Interviewer: The target is a gammaproteobacterial single-stranded DNA-binding protein: MARGINKVILIGNVGVDPEVRYMPNGNAVTTLSIATSETWKDKQSGDKQERTEWHRVVCFNRLGEIAGEYVRKGSKLYVEGSLRTRKWQDQQGQERYTTEIVASDIQMLDGKGQANYPEEQSMSSQNTKTAKPSQGVAQDAFEELDDDIPF

The starting nanobody, numbered sequentially along its chain, is: QVQLVESGGGPVEAGGSLRLSCAASGRTDSIKLMAWFRQAPGKEREFLSVLWLRIDITSIADSVKGRFTMSRDPAKITVYLQMNGLKPEDTAVYYCAAVNRILLSDSVRPEYIDDWGQGTQVTVSS

Here is the predicted structure of the unmutated complex.
């Protein structure tokens, strides 16, 4: 029997700072919103056209932890991953489906310091990362951009 | 140029332990990641572990998880590979490696390595 291919490759820019959450077992989940843009000339008008697609990229575990530390709004990333569709229920009990990209490899392309990451200031910030999951606990650890969370 | 010097290899009996060291010198300010690989005769280089220097986080390959541990000297660019419960199949040349880019992955592919050490032989006897 033939097996399918589930592979995503993206190069794009991060539109907002990453959302980092921690599961009950302590594992990190970092969600990225990555924009890709395509431009062309309209054959009729000759004007430049642009279309931007937004991609929800989820990083689990070690990759999630590392992405949360390195990635910022404006970061340019190369991403490899696979598509995953997740089922959930909204506040009204309706089933909803969200398609995400589960990242396997990410490479930062914007060079050192392009993401405005102050290495000279970071001596204590990793050790004093007090963004405990408590503020993010109101969000479901599996959903990003969910509209009507019951809680 | 970055120079990487491995040490601590040698013969060891099965079940034994070794601690490998890798000292980096030269243009070490460009190094973002340090990694360990090994290569058994006739095989491709195998990723073992990686450490992100700025955040002191490591990733260990599943094949050696629970037996191998990577760490660093906080005062200098020196990394260690502690190998416990060694088996004859761990016999290989062990390489230290450095990467000048920020790669976000559980592992590092050999083609992304900027600098390799010369390697140190580990031989595990049964």
């Amino acid at each position: 029997m033939a097996r399918g291919i589930n592979k995503v490759i993206l190069i794009g820019n991060v539109g907002v700072d990453p959302e980092v959450r921690y599961m009950p077992n302590g594992n990190a989940v970092t969600t990225l919103s990555i924009a890709t843009s395509e431009t062309w000339k309209d054959k009729q008008s000759g004007d430049k056209q642009e279309r931007t697609e937004w991609h929800r990229v989820v990083c689990f575990n070690r990759l999630g932890e590392i992405a949360g530390e390195y990635v910022r709004k404006g970061s340019k990333l190369y991403v490899e991953g696979s598509l995953r569709t997740r089922k959930w229920q909204d506040q009204q009990g309706q089933e909803r489906y969200t398609t995400e990209i589960v990242a396997s490899d990410i490479q930062m392309l914007d060079g050192k310091g392009q993401a405005n990451y102050p290495e000279e200031q970071s001596m204590s910030s990793q050790n004093t990362k007090t963004a405990k999951p408590s503020q993010g606990v109101a969000q479901d650890a599996f959903e990003e951009l969910d509209d009507d969370i019951p809680f | 140029q970055v120079q990487l010097v491995e040490s601590g290899g040698g013969p060891v009996e099965a079940g034994g332990s070794l601690r490998l060291s890798c000292a980096a010198s030269g243009r070490t300010d460009s190094i973002k990641l340090m990694a360990w690989f090994r290569q058994a005769p006739g095989k491709e280089r195998e990723f073992l572990s990686v450490l992100w220097l700025r955040i002191d986080i490591t990733s260990i390959a599943d094949s050696v998880k629970g037996r191998f541990t990577m760490s660093r000297d906080p005062a200098k660019i020196t990394v260690y590979l502690q190998m416990n419960g060694l088996k004859p199949e761990d016999t290989a040349v062990y390489y230290c490696a450095a990467v000048n880019r920020i790669l976000l992955s559980d592992s590092v592919r050999p083609e992304y390595i900027d600098d390799w050490g010369q390697g140190t032989q580990v031989t595990v006897s049964s």

Where do they meet?

Designer: CDR2 lies against the target's helical residues from Arg62 to Tyr70, while CDR3 touches that helix and pairs with the target strand at Ile106 and Met108. All structures and binding changes here are a model's predictions, not measurements.

Interviewer: The first step combines Arg54Gly and Asn100Gly. What do those residues do?

Designer: Arg54 hydrogen-bonds to the backbone of target Glu69 and rests on Tyr70; binder Asn100 has no steady contact. The modelled interaction gets much weaker. Gly54 only grazes target Tyr70, and Gly100 stays unengaged. Two glycines may loosen the loops, though their effects cannot be separated.

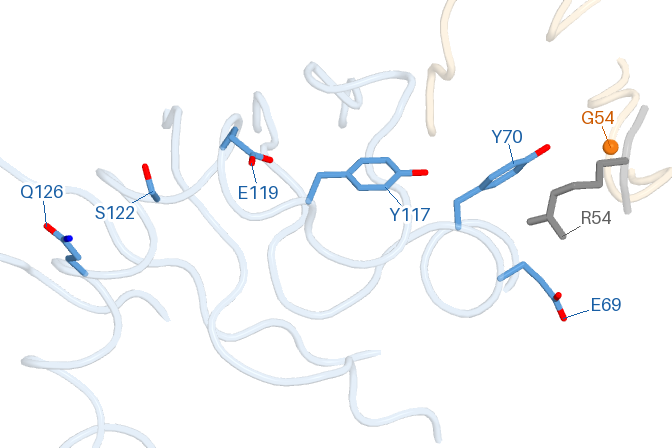
Arg54Gly near target Glu69 and Tyr70, with the old side chain gray, the new orange and target residues blue. Here and below, any dashes link polar atoms that lie close in one sampled model; the text goes by what most predictions agree on, which may be fewer bonds.

Interviewer: What about Asp106Leu?

Designer: Binder Asp106 just brushes target Arg62 and Leu63. The variant ranks higher and becomes the running best. Leucine packs against both, probably because a nonpolar side chain suits Leu63 and the arginine's hydrocarbon stem.

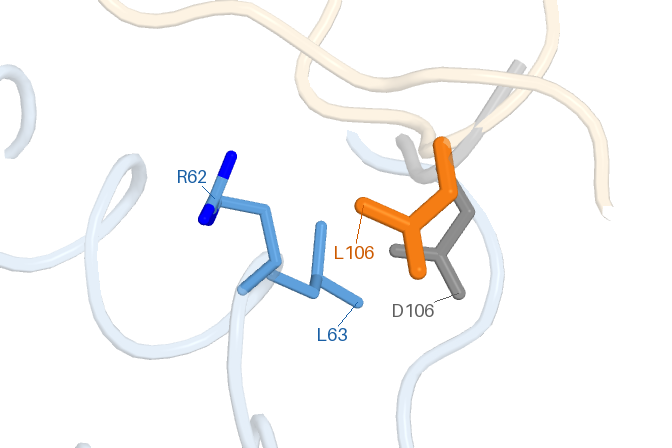
Asp106Leu beside target Arg62 and Leu63.

Interviewer: Next come Ile57Ser and Tyr112Arg.

Designer: Ile57 lies on target Arg62, Glu65 and Ile66, and Tyr112 now hydrogen-bonds to target Gln107. The modelled interaction gets stronger, so both carry forward. Ser57 hydrogen-bonds to target Arg62, Arg112 keeps the Gln107 bond, and binder Arg109 regains a salt bridge to target Asp105 lost in the previous step. Either substitution could be responsible.

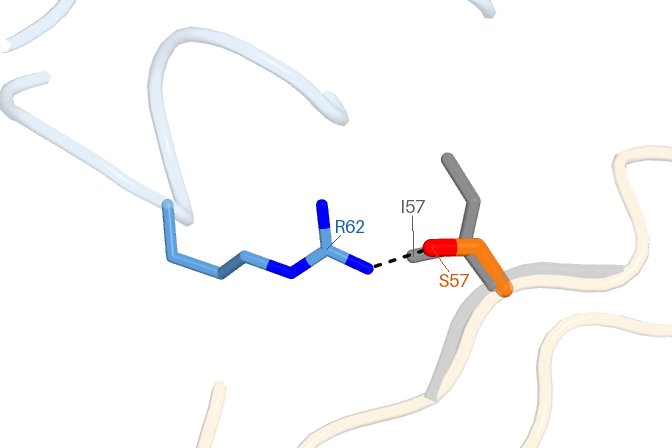
Ile57Ser beside target Arg62, with the old binder laid onto the new pose.

Interviewer: And Ile55Met with Arg109Tyr?

Designer: Ile55 sits against target Ile66, Glu69 and Tyr70; Arg109 forms salt bridges with target Glu80 and Asp105. This pair ranks far lower. Methionine keeps the same neighbours, but tyrosine finds no steady partner, which points to the lost charge pairing.

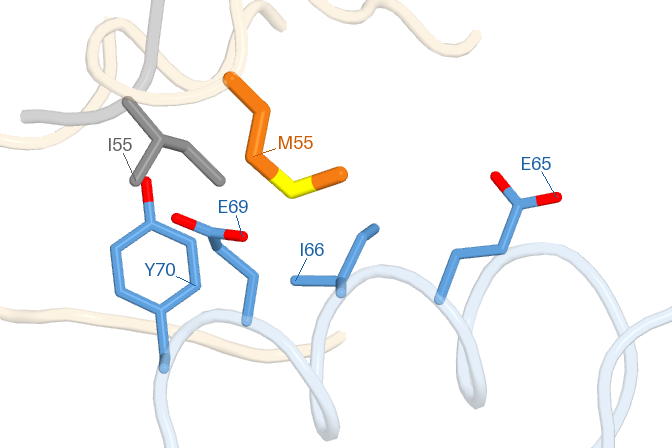
Ile55Met among target Glu65, Ile66, Glu69 and Tyr70.

Interviewer: How do Leu104Tyr and Leu106Phe fare?

Designer: Leu104 contacts target Ala67, Tyr70 and Ile106, also bonding backbone to backbone with the last. Leu106 covers target Arg62 and Leu63. The modelled interaction weakens sharply, and the binder cannot be placed reliably. Two aromatic rings may be too bulky here.

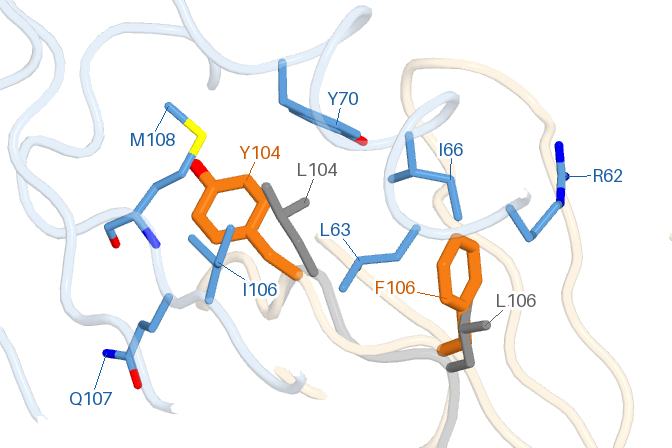
Leu104Tyr and Leu106Phe laid onto the earlier pose, near target Arg62, Leu63, Tyr70 and Ile106.

Interviewer: Then Ile55Thr and Leu103Ile?

Designer: Ile55 leans on the target helix, and Leu103 on target Gln107. The ranking is about level, so the running best stands. Thr55 gives up target Ile66 but hydrogen-bonds to Glu69, while Ile103 only skims the strand. Gains and losses may cancel.

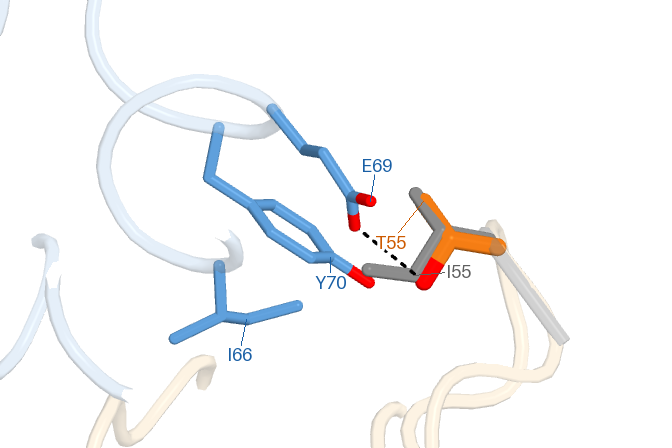
Ile55Thr beside target Ile66, Glu69 and Tyr70.

Interviewer: What happens with Ser105Arg and Leu106Ile?

Designer: Ser105 hydrogen-bonds to target Asp105, and Leu106 touches target Arg62 and Leu63. The design ranks much lower. Arg105 makes a salt bridge with target Asp105, but binder Arg109 loses both of its own, and Ile106 misses target Leu63. The two binder arginines may compete for the same acidic patch.

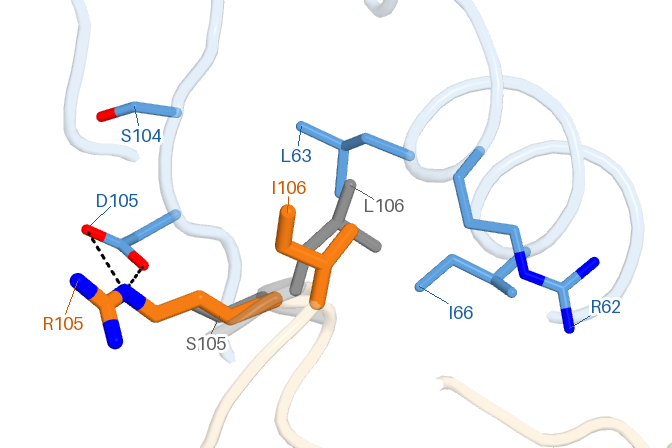
Ser105Arg and Leu106Ile near target Arg62, Leu63 and Asp105.

Interviewer: And Ile102Leu with Leu104Val?

Designer: Ile102 packs against target Tyr70 and Met108, with a backbone bond to Met108; Leu104 lies between the target's helix and strand. The modelled interaction becomes far weaker. Yet Leu102 keeps its contacts, and Val104 keeps its backbone bond while trading target Tyr70 for Leu63 and Ile66. The contacts don't explain the drop.

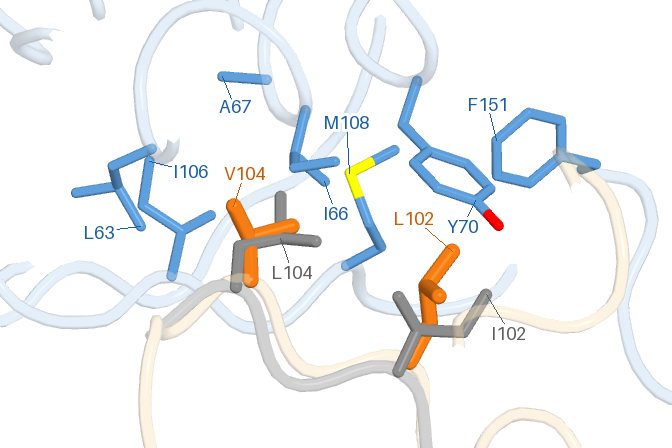
Ile102Leu and Leu104Val among target Leu63, Ile66, Tyr70, Ile106 and Met108.

Interviewer: What does Asn100Ser do?

Designer: Asn100 has no lasting target contact. The modelled interaction is essentially unchanged, and the substitution is not kept. Serine makes no contact either, so a small polar swap here seems harmless.

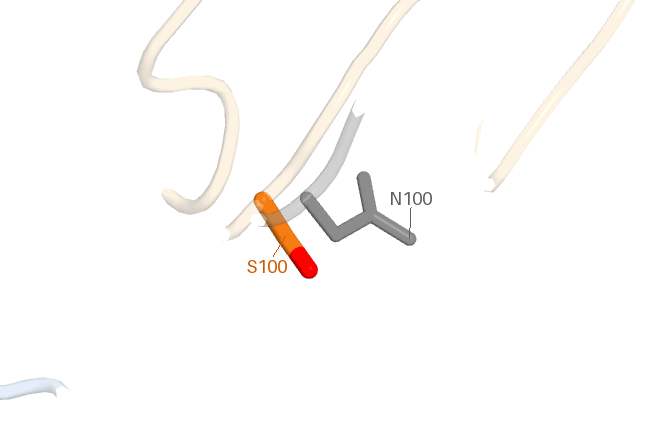
Asn100Ser, with no target residue close enough to draw.

Interviewer: Now Leu103Asn and Leu104Ile.

Designer: Leu103 rests on target Gln107, next to the backbone bond from Leu104 to target Ile106. The variant ranks far lower. The pose shifts, and Asn103 loses steady contact. Ile104 still packs into the site, but its backbone bond goes, as does the one from binder Ile102. Disturbed strand pairing is a plausible cause.

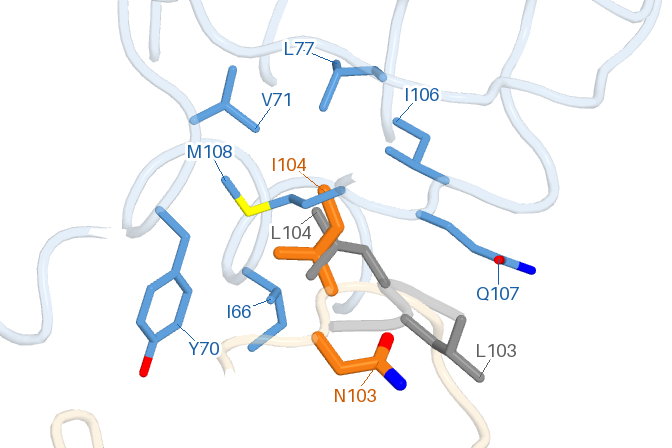
Leu103Asn and Leu104Ile near target Tyr70, Ile106, Gln107 and Met108.

Interviewer: How about Ile55Trp?

Designer: Ile55 meets target Ile66, Glu69 and Tyr70. With tryptophan, the modelled interaction gets much weaker, and no dependable pose emerges. The large ring probably cannot fit against the helix.

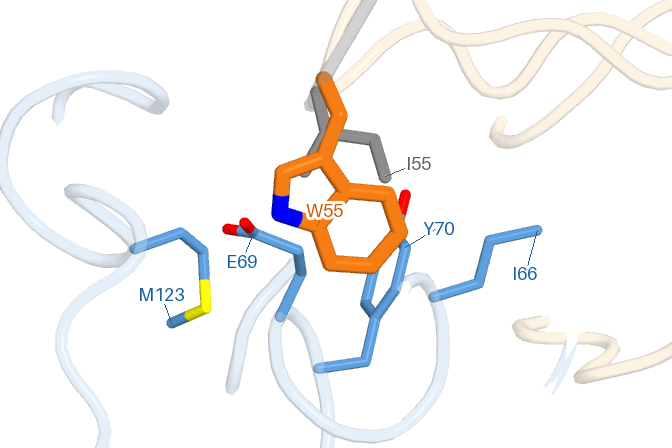
Ile55Trp laid onto the earlier pose, beside target Ile66, Glu69 and Tyr70.

Interviewer: And Arg54Gly with Leu106Glu?

Designer: Arg54 engages target Glu69 and Tyr70, and Leu106 target Arg62 and Leu63. The pair ranks lower. Gly54 again hardly reaches Tyr70, and Glu106 retains only Arg62. Reduced packing at either position could account for it.

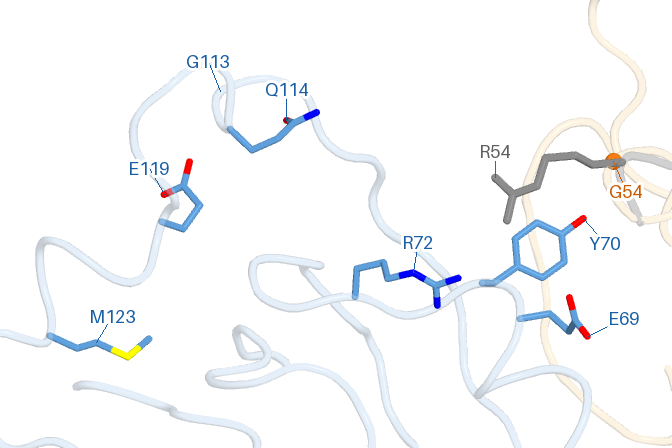
Arg54Gly near target Glu69 and Tyr70.

Interviewer: What about Leu106Arg and Arg109Trp?

Designer: Leu106 sits on target Arg62 and Leu63, while Arg109 pairs with target Glu80 and Asp105. The modelled interaction is far weaker, with no trustworthy placement. A positive charge beside target Arg62 may be repelled, and tryptophan cannot form salt bridges.

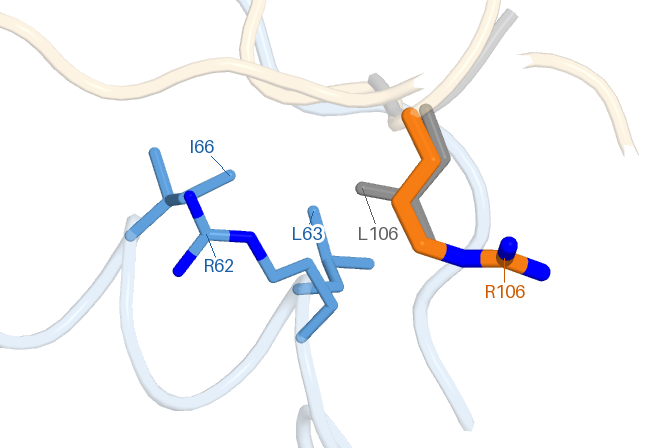
Leu106Arg laid onto the earlier pose, near target Arg62, Leu63 and Ile66.

Interviewer: Next, Arg54Glu and Leu104Ile.

Designer: Arg54 touches target Glu69 and Tyr70; Leu104 touches target Ala67, Tyr70 and Ile106. The modelled interaction strengthens, giving a new running best. Ile104 keeps the backbone bond and packs against target Leu63, Ile66, Ala67, Ile106 and Met108. Glu54 scarcely touches the target, and binder Arg112 gains a salt bridge to target Glu80. Fuller nonpolar packing is a likely reason, though neither substitution is isolated. This also casts suspicion on Leu103Asn in the earlier pairing with Leu104Ile.

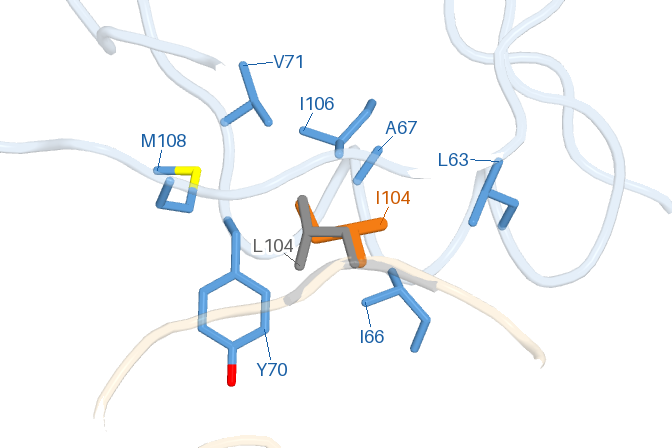
Leu104Ile among target Leu63, Ile66, Ala67, Ile106 and Met108.

Interviewer: And Arg101Tyr?

Designer: Arg101 by now only brushes target Gln107. The variant ranks about the same and is set aside. Tyrosine packs against Gln107 while binder Leu103 loses that contact, so one may simply replace the other.

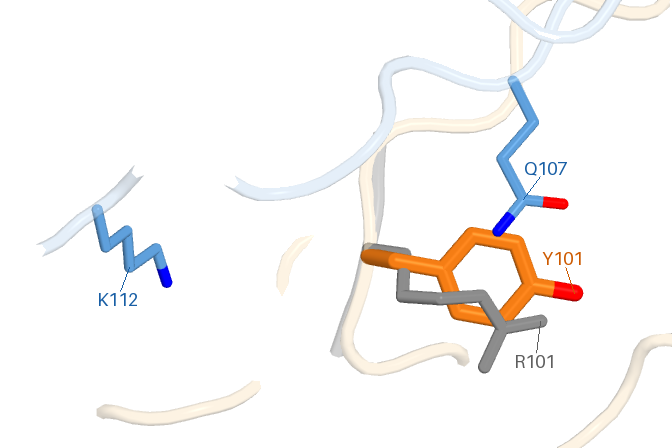
Arg101Tyr near target Gln107 and Lys112.

Interviewer: What follows from Trp52Val and Arg112Ser?

Designer: Trp52 covers target Ile66 and Tyr70, and Arg112 reaches target Glu80 and Gln107. The design ranks much lower. Valine keeps only Ile66, serine has no steady partner, and binder Thr58 and Ile102 lose backbone bonds. Shortening both side chains probably removes support from both loops.

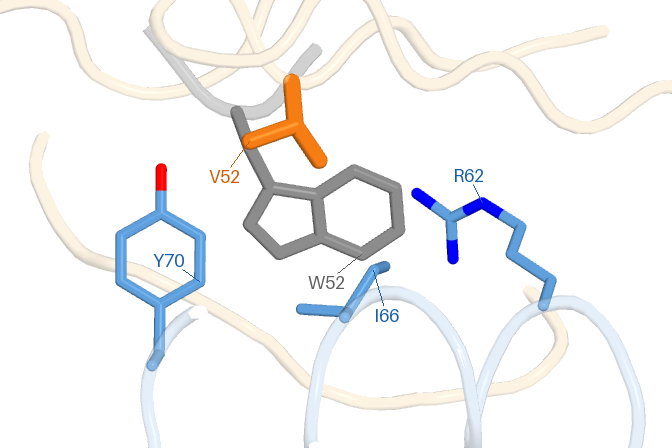
Trp52Val near target Arg62, Ile66 and Tyr70.

Interviewer: And Leu106Glu with Arg112Val?

Designer: Leu106 packs against target Arg62 and Leu63; Arg112 bonds with target Glu80 and Gln107. The modelled interaction gets weaker. Glu106 retains only Leu63, and Val112 makes no lasting contact. Both losses may contribute.

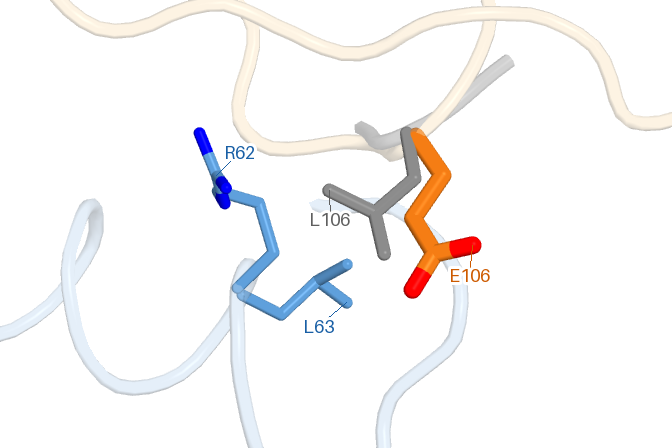
Leu106Glu beside target Arg62 and Leu63.

Interviewer: Which design ranks highest overall?

Designer: The one carrying Arg54Glu, Ile57Ser, Leu104Ile, Asp106Leu and Tyr112Arg. It ranks far above the start, with a confidently predicted interface: QVQLVESGGGPVEAGGSLRLSCAASGRTDSIKLMAWFRQAPGKEREFLSVLWLEIDSTSIADSVKGRFTMSRDPAKITVYLQMNGLKPEDTAVYYCAAVNRILISLSVRPERIDDWGQGTQVTVSS

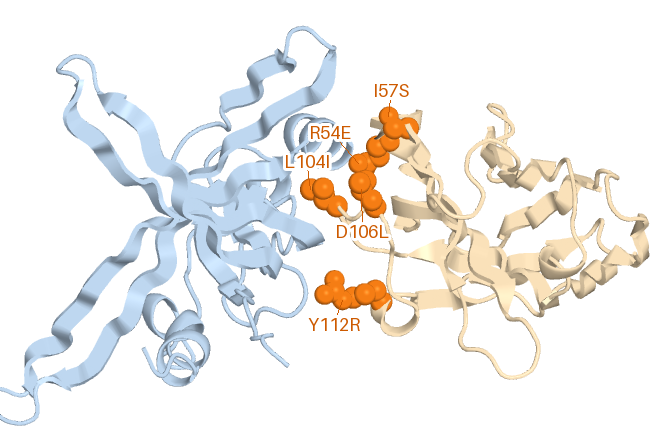
The final complex, target pale blue and binder pale orange, with side chains that differ from the start as orange spheres.

Interviewer: So what does this target want from a binder?

Designer: The predictions favor a CDR3 whose backbone pairs with target Met108 and Ile106 through binder Ile102 and Ile104, with medium-sized nonpolar side chains at binder positions 102, 103, 104 and 106. Leucine at 106, against target Arg62 and Leu63, is the one gain shown by a single substitution. They also favor a small Ser105 beside target Asp105, and arginines at 109 and 112 facing the target's Glu80, Asp105 and Gln107. In CDR2, Trp52 and a compact residue at 55 cover the helix near target Tyr70.

The predictions argue against tryptophan at binder position 55. More tentatively, since these come in pairs, they disfavor aromatics at 104 and 106, charge at 106, glycine at 54, and removing Trp52 or either of those arginines.